Nanobody variants against mannose-6-phosphate isomerase

The target was mannose-6-phosphate isomerase: MVILKTNLVDKIKEIDKPWSPVEIARVNDYVIRMALFDGEYHWHKHTNEDELFYVYKGSIVIQLKEQPDIILHEGEMAVVPRGIEHCPRALEPSYVLMFEPAVLKSKGD

The starting nanobody was: QLQLVESGGGLVQAGGSMRLSCAASRNVGSYNLGWHRQAPGKQRELVAKILLVLTNYADSVKGRFTISRDNTKNTVYLQMNSLKVEDTAVYYCAAFDQSLLEYYWGQGTQVTVSS

All structures and binding outcomes here were computed, with no experimental measurements behind them.

The first candidate made the binder edits N56Y in CDR2 and Q98N in CDR3 (numbered sequentially along the chain). Asn56 had rested on target Trp43, while Gln98 lay against target Ile70 and Ile71 and hydrogen-bonded to the Ile71 backbone. Carrying both edits, the binder was predicted to attach more firmly, and it became the parent sequence. Tyr56 met target Lys65 instead of Trp43. Asn98 kept the glutamine's contacts and added a bond to the backbone of target Asp69, so the shorter amide may have fitted this stretch of main chain better.

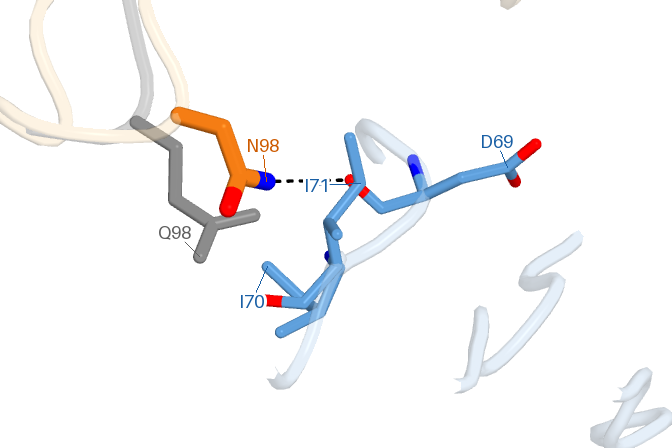
Q98N beside target Asp69, Ile70 and Ile71, with the old side chain gray, the new one orange and target residues blue. Throughout, dashed lines are the polar contacts of just the one model drawn; the description keeps to bonds found in a majority of the models.

L54Y and Y103V replaced a leucine touching target Val61, Gln63 and Arg89 and a tyrosine lying on target Pro68. The pair greatly weakened predicted binding. No reliable pose emerged, so crowding at position 54 and lost coverage of the proline were only possibilities.

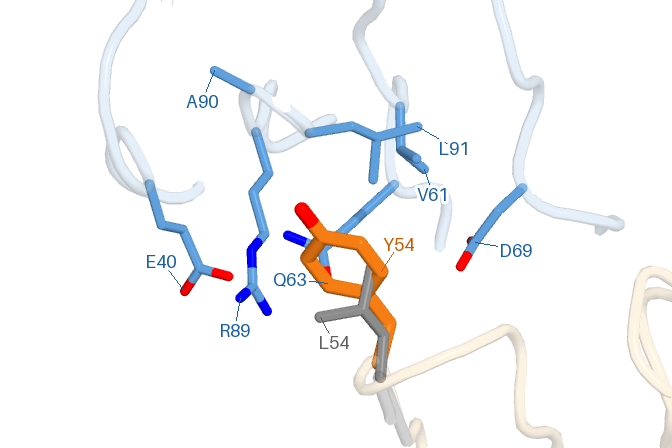
L54Y laid onto the parent's pose, near target Val61, Gln63 and Arg89.

K49H came with N98L. Binder Lys49 had formed a salt bridge with target Asp69 and bonded to the backbone of target Leu64 and Gln67, while Asn98 held the backbone at Asp69 and Ile71. When introduced into this binder, the edits severely impaired modelled binding. The geometry was uncertain, but histidine is shorter than lysine and mostly neutral, and a leucine side chain cannot hydrogen-bond, so both anchors were probably compromised.

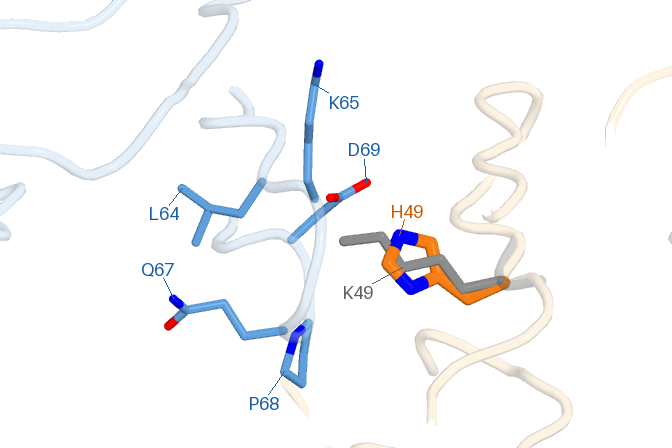
K49H laid onto the parent's pose, near target Leu64, Gln67 and Asp69.

K49D and N98L changed the same two polar anchors. With them, computed binding came out far weaker than for the parent sequence. The complex could not be placed with confidence, though a carboxylate facing target Asp69 would plausibly turn attraction into repulsion.

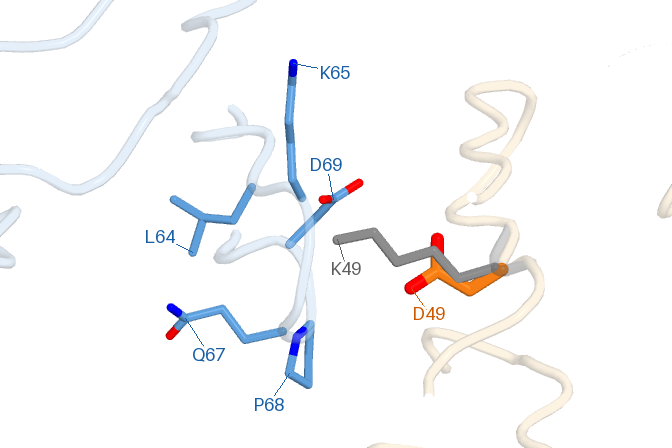
K49D laid onto the parent's pose, near target Leu64, Gln67 and Asp69.

Y56H and N98Y altered the ring on target Lys65 and the amide bonded to target Asp69 and Ile71. The predicted affinity they conferred trailed far behind that of the parent sequence. There was no dependable structure, but tyrosine seemed unlikely to reproduce asparagine's close backbone bonds.

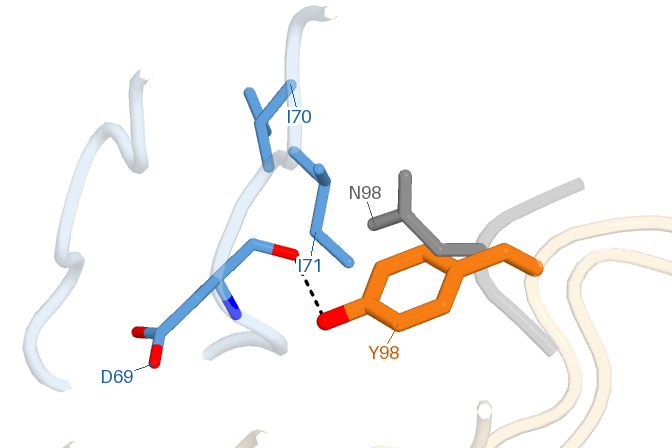
N98Y with target Asp69, Ile70 and Ile71.

The next candidate paired L51I with F96Y. Binder Leu51 had sat against target Val61, Asp69 and Ile71, and Phe96 against target Pro68. Carrying these edits, the binder was expected to attach much less firmly. No trustworthy contacts were available to explain why such conservative changes cost so much.

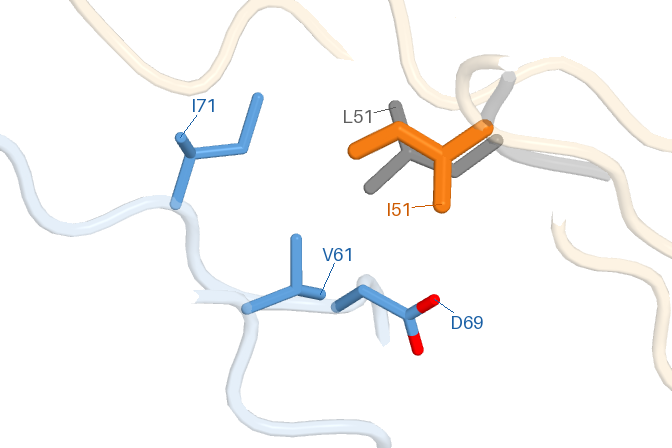
L51I with target Val61, Asp69 and Ile71.

S30E and L52I changed a CDR1 serine that only grazed target Ile71 and a CDR2 leucine on target Leu91. Together they weakened predicted binding. Glu30 lay against Ile71 and hydrogen-bonded to target His73, and Ile52 still reached Leu91, so the contacts did not account for the decline.

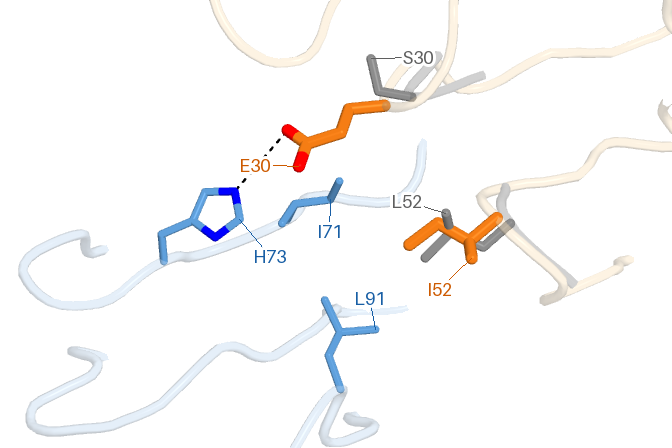
S30E and L52I with target Ile71, His73 and Leu91.

N32Q was combined with F96Y. Both original residues had touched target Pro68, and Asn32 also met target Asp69 and bonded to its backbone. When introduced, the edits impaired modelled binding. Gln32 retained those contacts and added a bond to the Asp69 side chain, while Tyr96 stayed on Pro68. The cause was not evident, although accommodating a longer amide or an extra hydroxyl may have carried a cost.

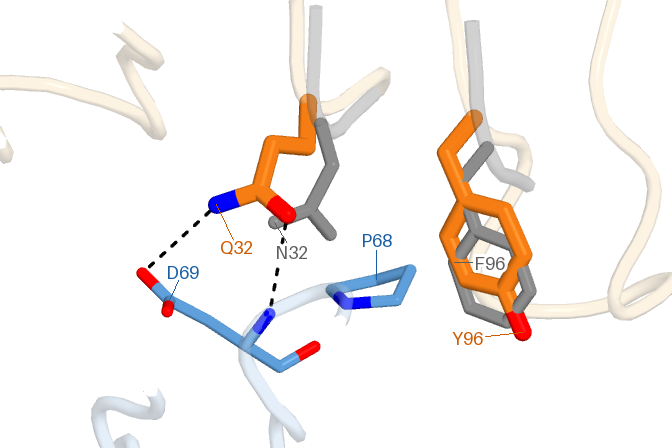
N32Q and F96Y with target Pro68 and Asp69.

V53W and L54W placed adjacent tryptophans in CDR2, where Val53 had no lasting target contact and Leu54 touched target Val61, Gln63 and Arg89. With these edits, predicted binding came out weaker than for the parent sequence. The pose was unresolved, and two indoles may have been too bulky for this strand surface.

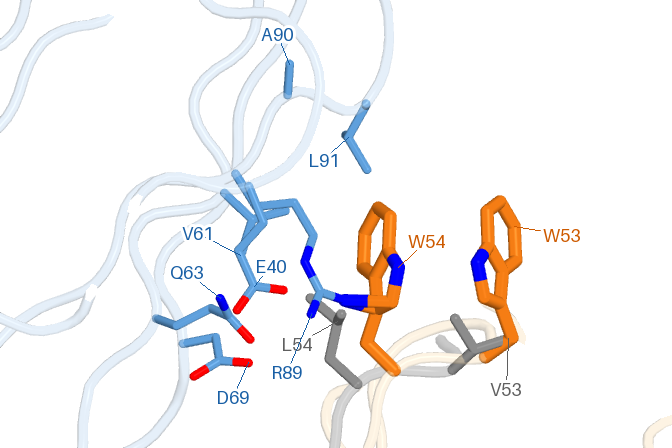
V53W and L54W with target residues including Val61, Gln63 and Arg89.

N32Y and N98H replaced two asparagines that both bonded to the backbone of target Asp69. The expected affinity fell far below that of the parent sequence. No convincing arrangement was found, perhaps because rings fitted poorly so near the target's main chain.

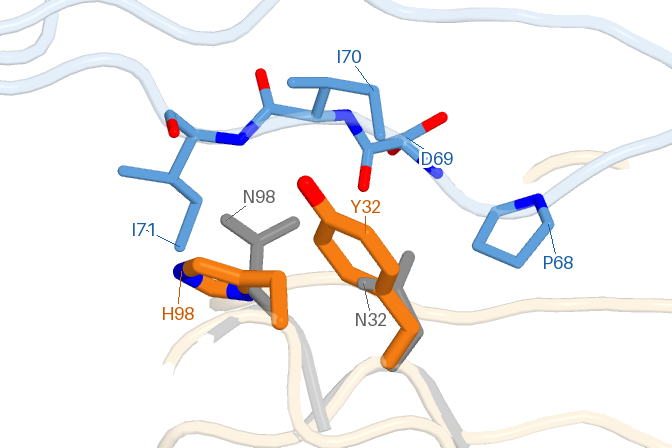
N32Y and N98H laid onto the parent's pose, along target Pro68 to Ile71.

S30E was next paired with V53D, at positions where the serine skimmed target Ile71 and the valine had no steady partner. Carrying both, the binder was predicted to attach more firmly, and this candidate became the parent sequence. Glu30 settled against Ile71, and Asp53 formed a salt bridge with target Arg89. That charge pair was the likeliest source of the gain, although neither edit was tried alone.

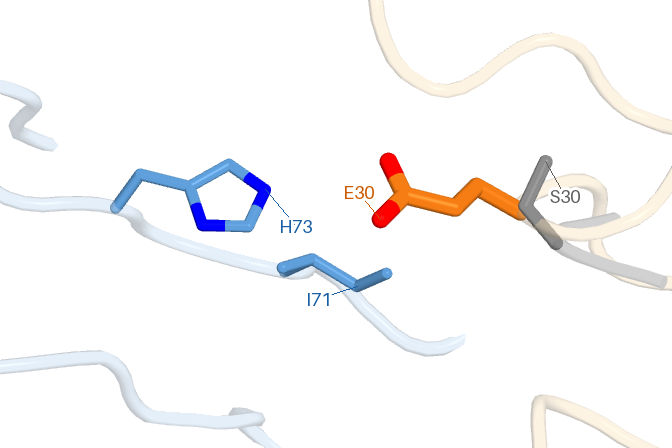
S30E with target Ile71 and His73.

N32L and Y56F removed polar groups. Binder Asn32 had contacted target Pro68 and Asp69, and in this parent Tyr56 both leaned on target Lys65 and hydrogen-bonded to Glu66. The edits weakened computed binding. Leu32 kept only Pro68 and Phe56 only Lys65, suggesting that losing touch with Asp69, Glu66 or both mattered.

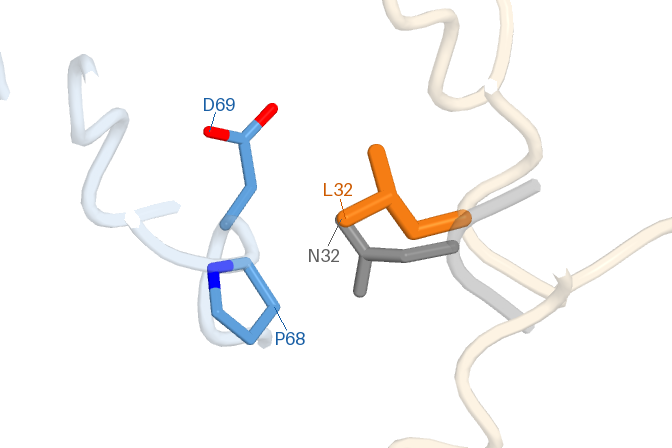
N32L with target Pro68 and Asp69.

E30D and L54V shortened the glutamate on target Ile71 and the leucine spanning target Val61, Gln63 and Arg89. When introduced into the binder, they impaired predicted binding. Asp30 scarcely reached Ile71 and Val54 retained only Arg89, so both side chains were probably too short.

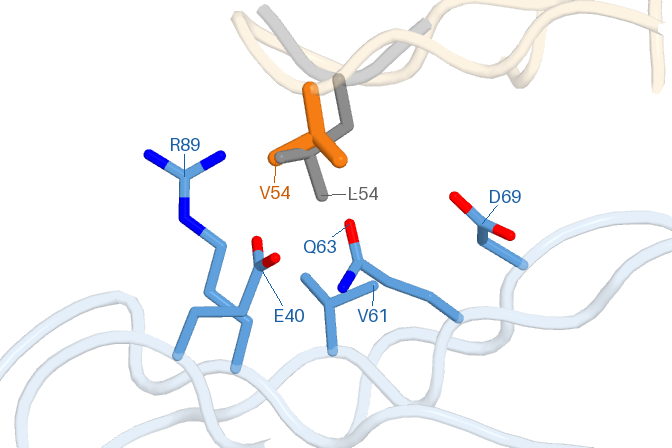
L54V with target residues including Val61, Gln63 and Arg89.

D53V and F96Y changed the aspartate paired with target Arg89 and the ring on target Pro68. With them, modelled binding came out weaker than for the parent sequence. Val53 made no steady contact, and Tyr96 remained on Pro68. Elsewhere, binder Glu30 gained a bond to target His73, but Asn98 lost its contact with target Ile70 and its bond to the Ile71 backbone. These losses and the missing salt bridge probably outweighed the gain.

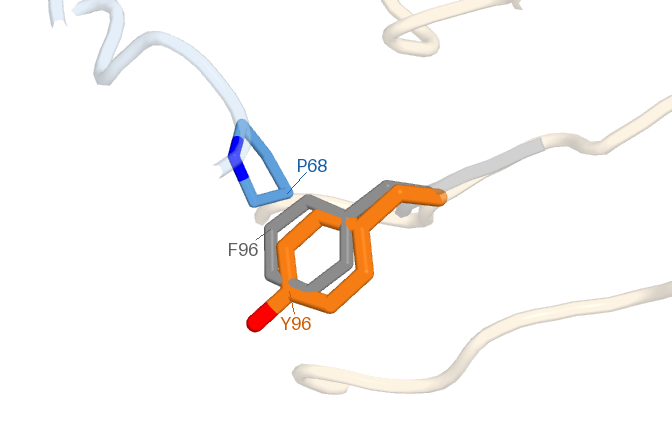
F96Y with target Pro68.

F96Y and N98Y put tyrosines in place of the ring on target Pro68 and the amide holding the backbone of target Asp69 and Ile71. Their predicted affinity trailed the parent sequence's by a wide margin. Tyr96 kept Pro68. Tyr98 lay along target Pro68 to Ile70 and bonded to Gln67 and the Pro68 backbone. Binder Glu30 gained the His73 bond, while Leu51 lost target Ile71. The new interactions apparently could not replace the asparagine's.

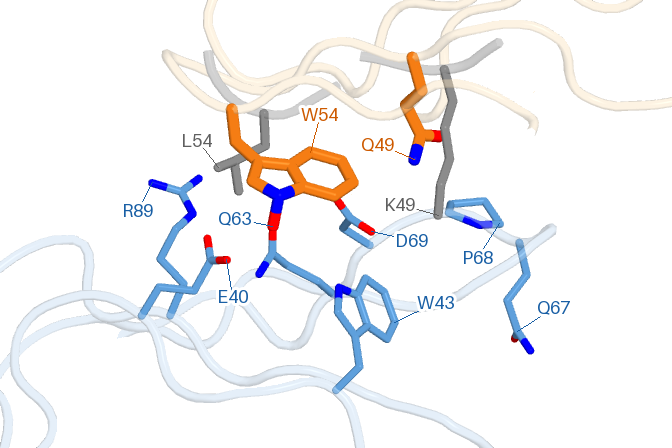
L54W and K49Q with target residues including Gln63, Gln67, Asp69 and Arg89.



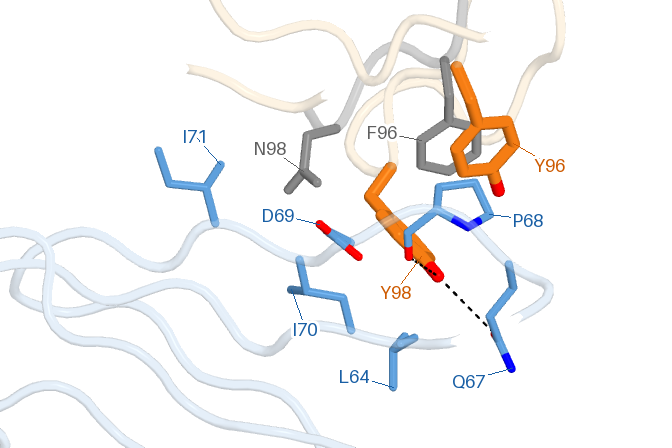
F96Y and N98Y with target residues including Gln67, Pro68, Asp69 and Ile70.

Just before that double-tyrosine candidate, and from the same parent, K49Q and L54W had replaced the lysine bridging to target Asp69 and the leucine on target Val61, Gln63 and Arg89. Carrying them, the binder was expected to attach far less firmly. Its placement was uncertain, but a lost positive charge and excess bulk at position 54 would both fit the earlier candidates.

L51W and N98M changed the leucine against target Val61, Asp69 and Ile71 and the asparagine bonded to the same stretch of backbone. They sharply weakened predicted binding. Without a reliable pose, the plausible readings were that tryptophan crowded the site and that methionine could not supply the amide's bonds.

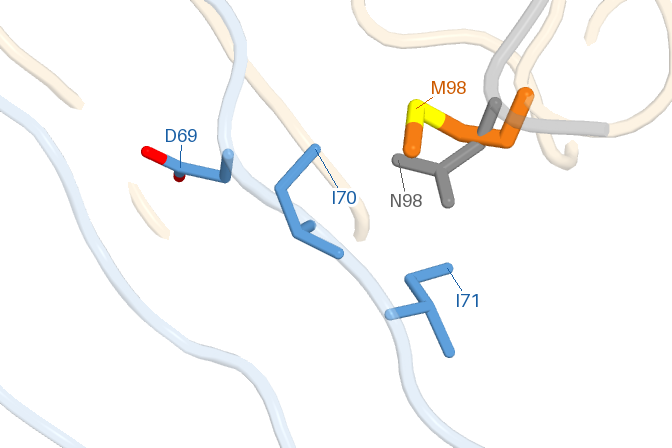
N98M laid onto the parent's pose, near target Asp69, Ile70 and Ile71.

N32V and Y103W altered two residues on target Pro68, of which Asn32 also touched Asp69 and bonded to its backbone. When introduced, they improved predicted binding and were kept. Val32 gave up the hydrogen bond but stayed against both residues, Trp103 lay on Pro68, and binder Glu30 gained the bond to target His73. Better nonpolar enclosure of the proline may have explained the gain.

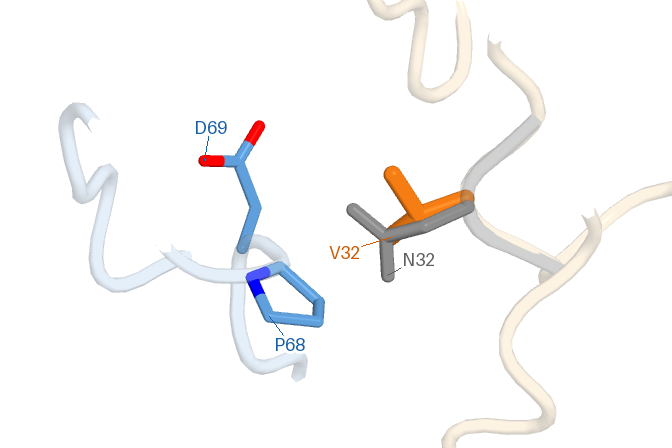
N32V with target Pro68 and Asp69.

This candidate, carrying S30E, N32V, V53D, N56Y, Q98N and Y103W, was the best overall. It was predicted to bind far better than the start, with moderate confidence in its interface: QLQLVESGGGLVQAGGSMRLSCAASRNVGEYVLGWHRQAPGKQRELVAKILLDLTYYADSVKGRFTISRDNTKNTVYLQMNSLKVEDTAVYYCAAFDNSLLEWYWGQGTQVTVSS

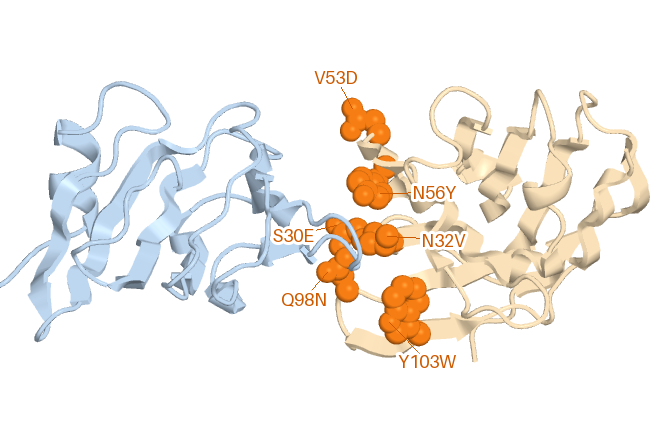
The final complex, with the target pale blue, the binder pale orange and side chains differing from the start as orange spheres.

The predictions favored a binder that gripped the target's Leu64 to Asp69 loop and the neighboring strands. Its polar anchors were Lys49, for Asp69 and the loop backbone, and Asn98, for the backbone of Asp69 and Ile71. Binder Val32, Phe96 and Trp103 gave target Pro68 nonpolar surroundings, while leucines at 51, 52 and 54 covered target Val61, Ile71 and Leu91. Binder Asp53 complemented target Arg89, Glu30 reached Ile71 and His73, and Tyr56 engaged Lys65 and Glu66. Although paired edits left individual blame uncertain, the predictions argued against removing the charge at 49, putting rings or nonpolar side chains at 98, reshaping the CDR2 leucines, or adding a hydroxyl at 96.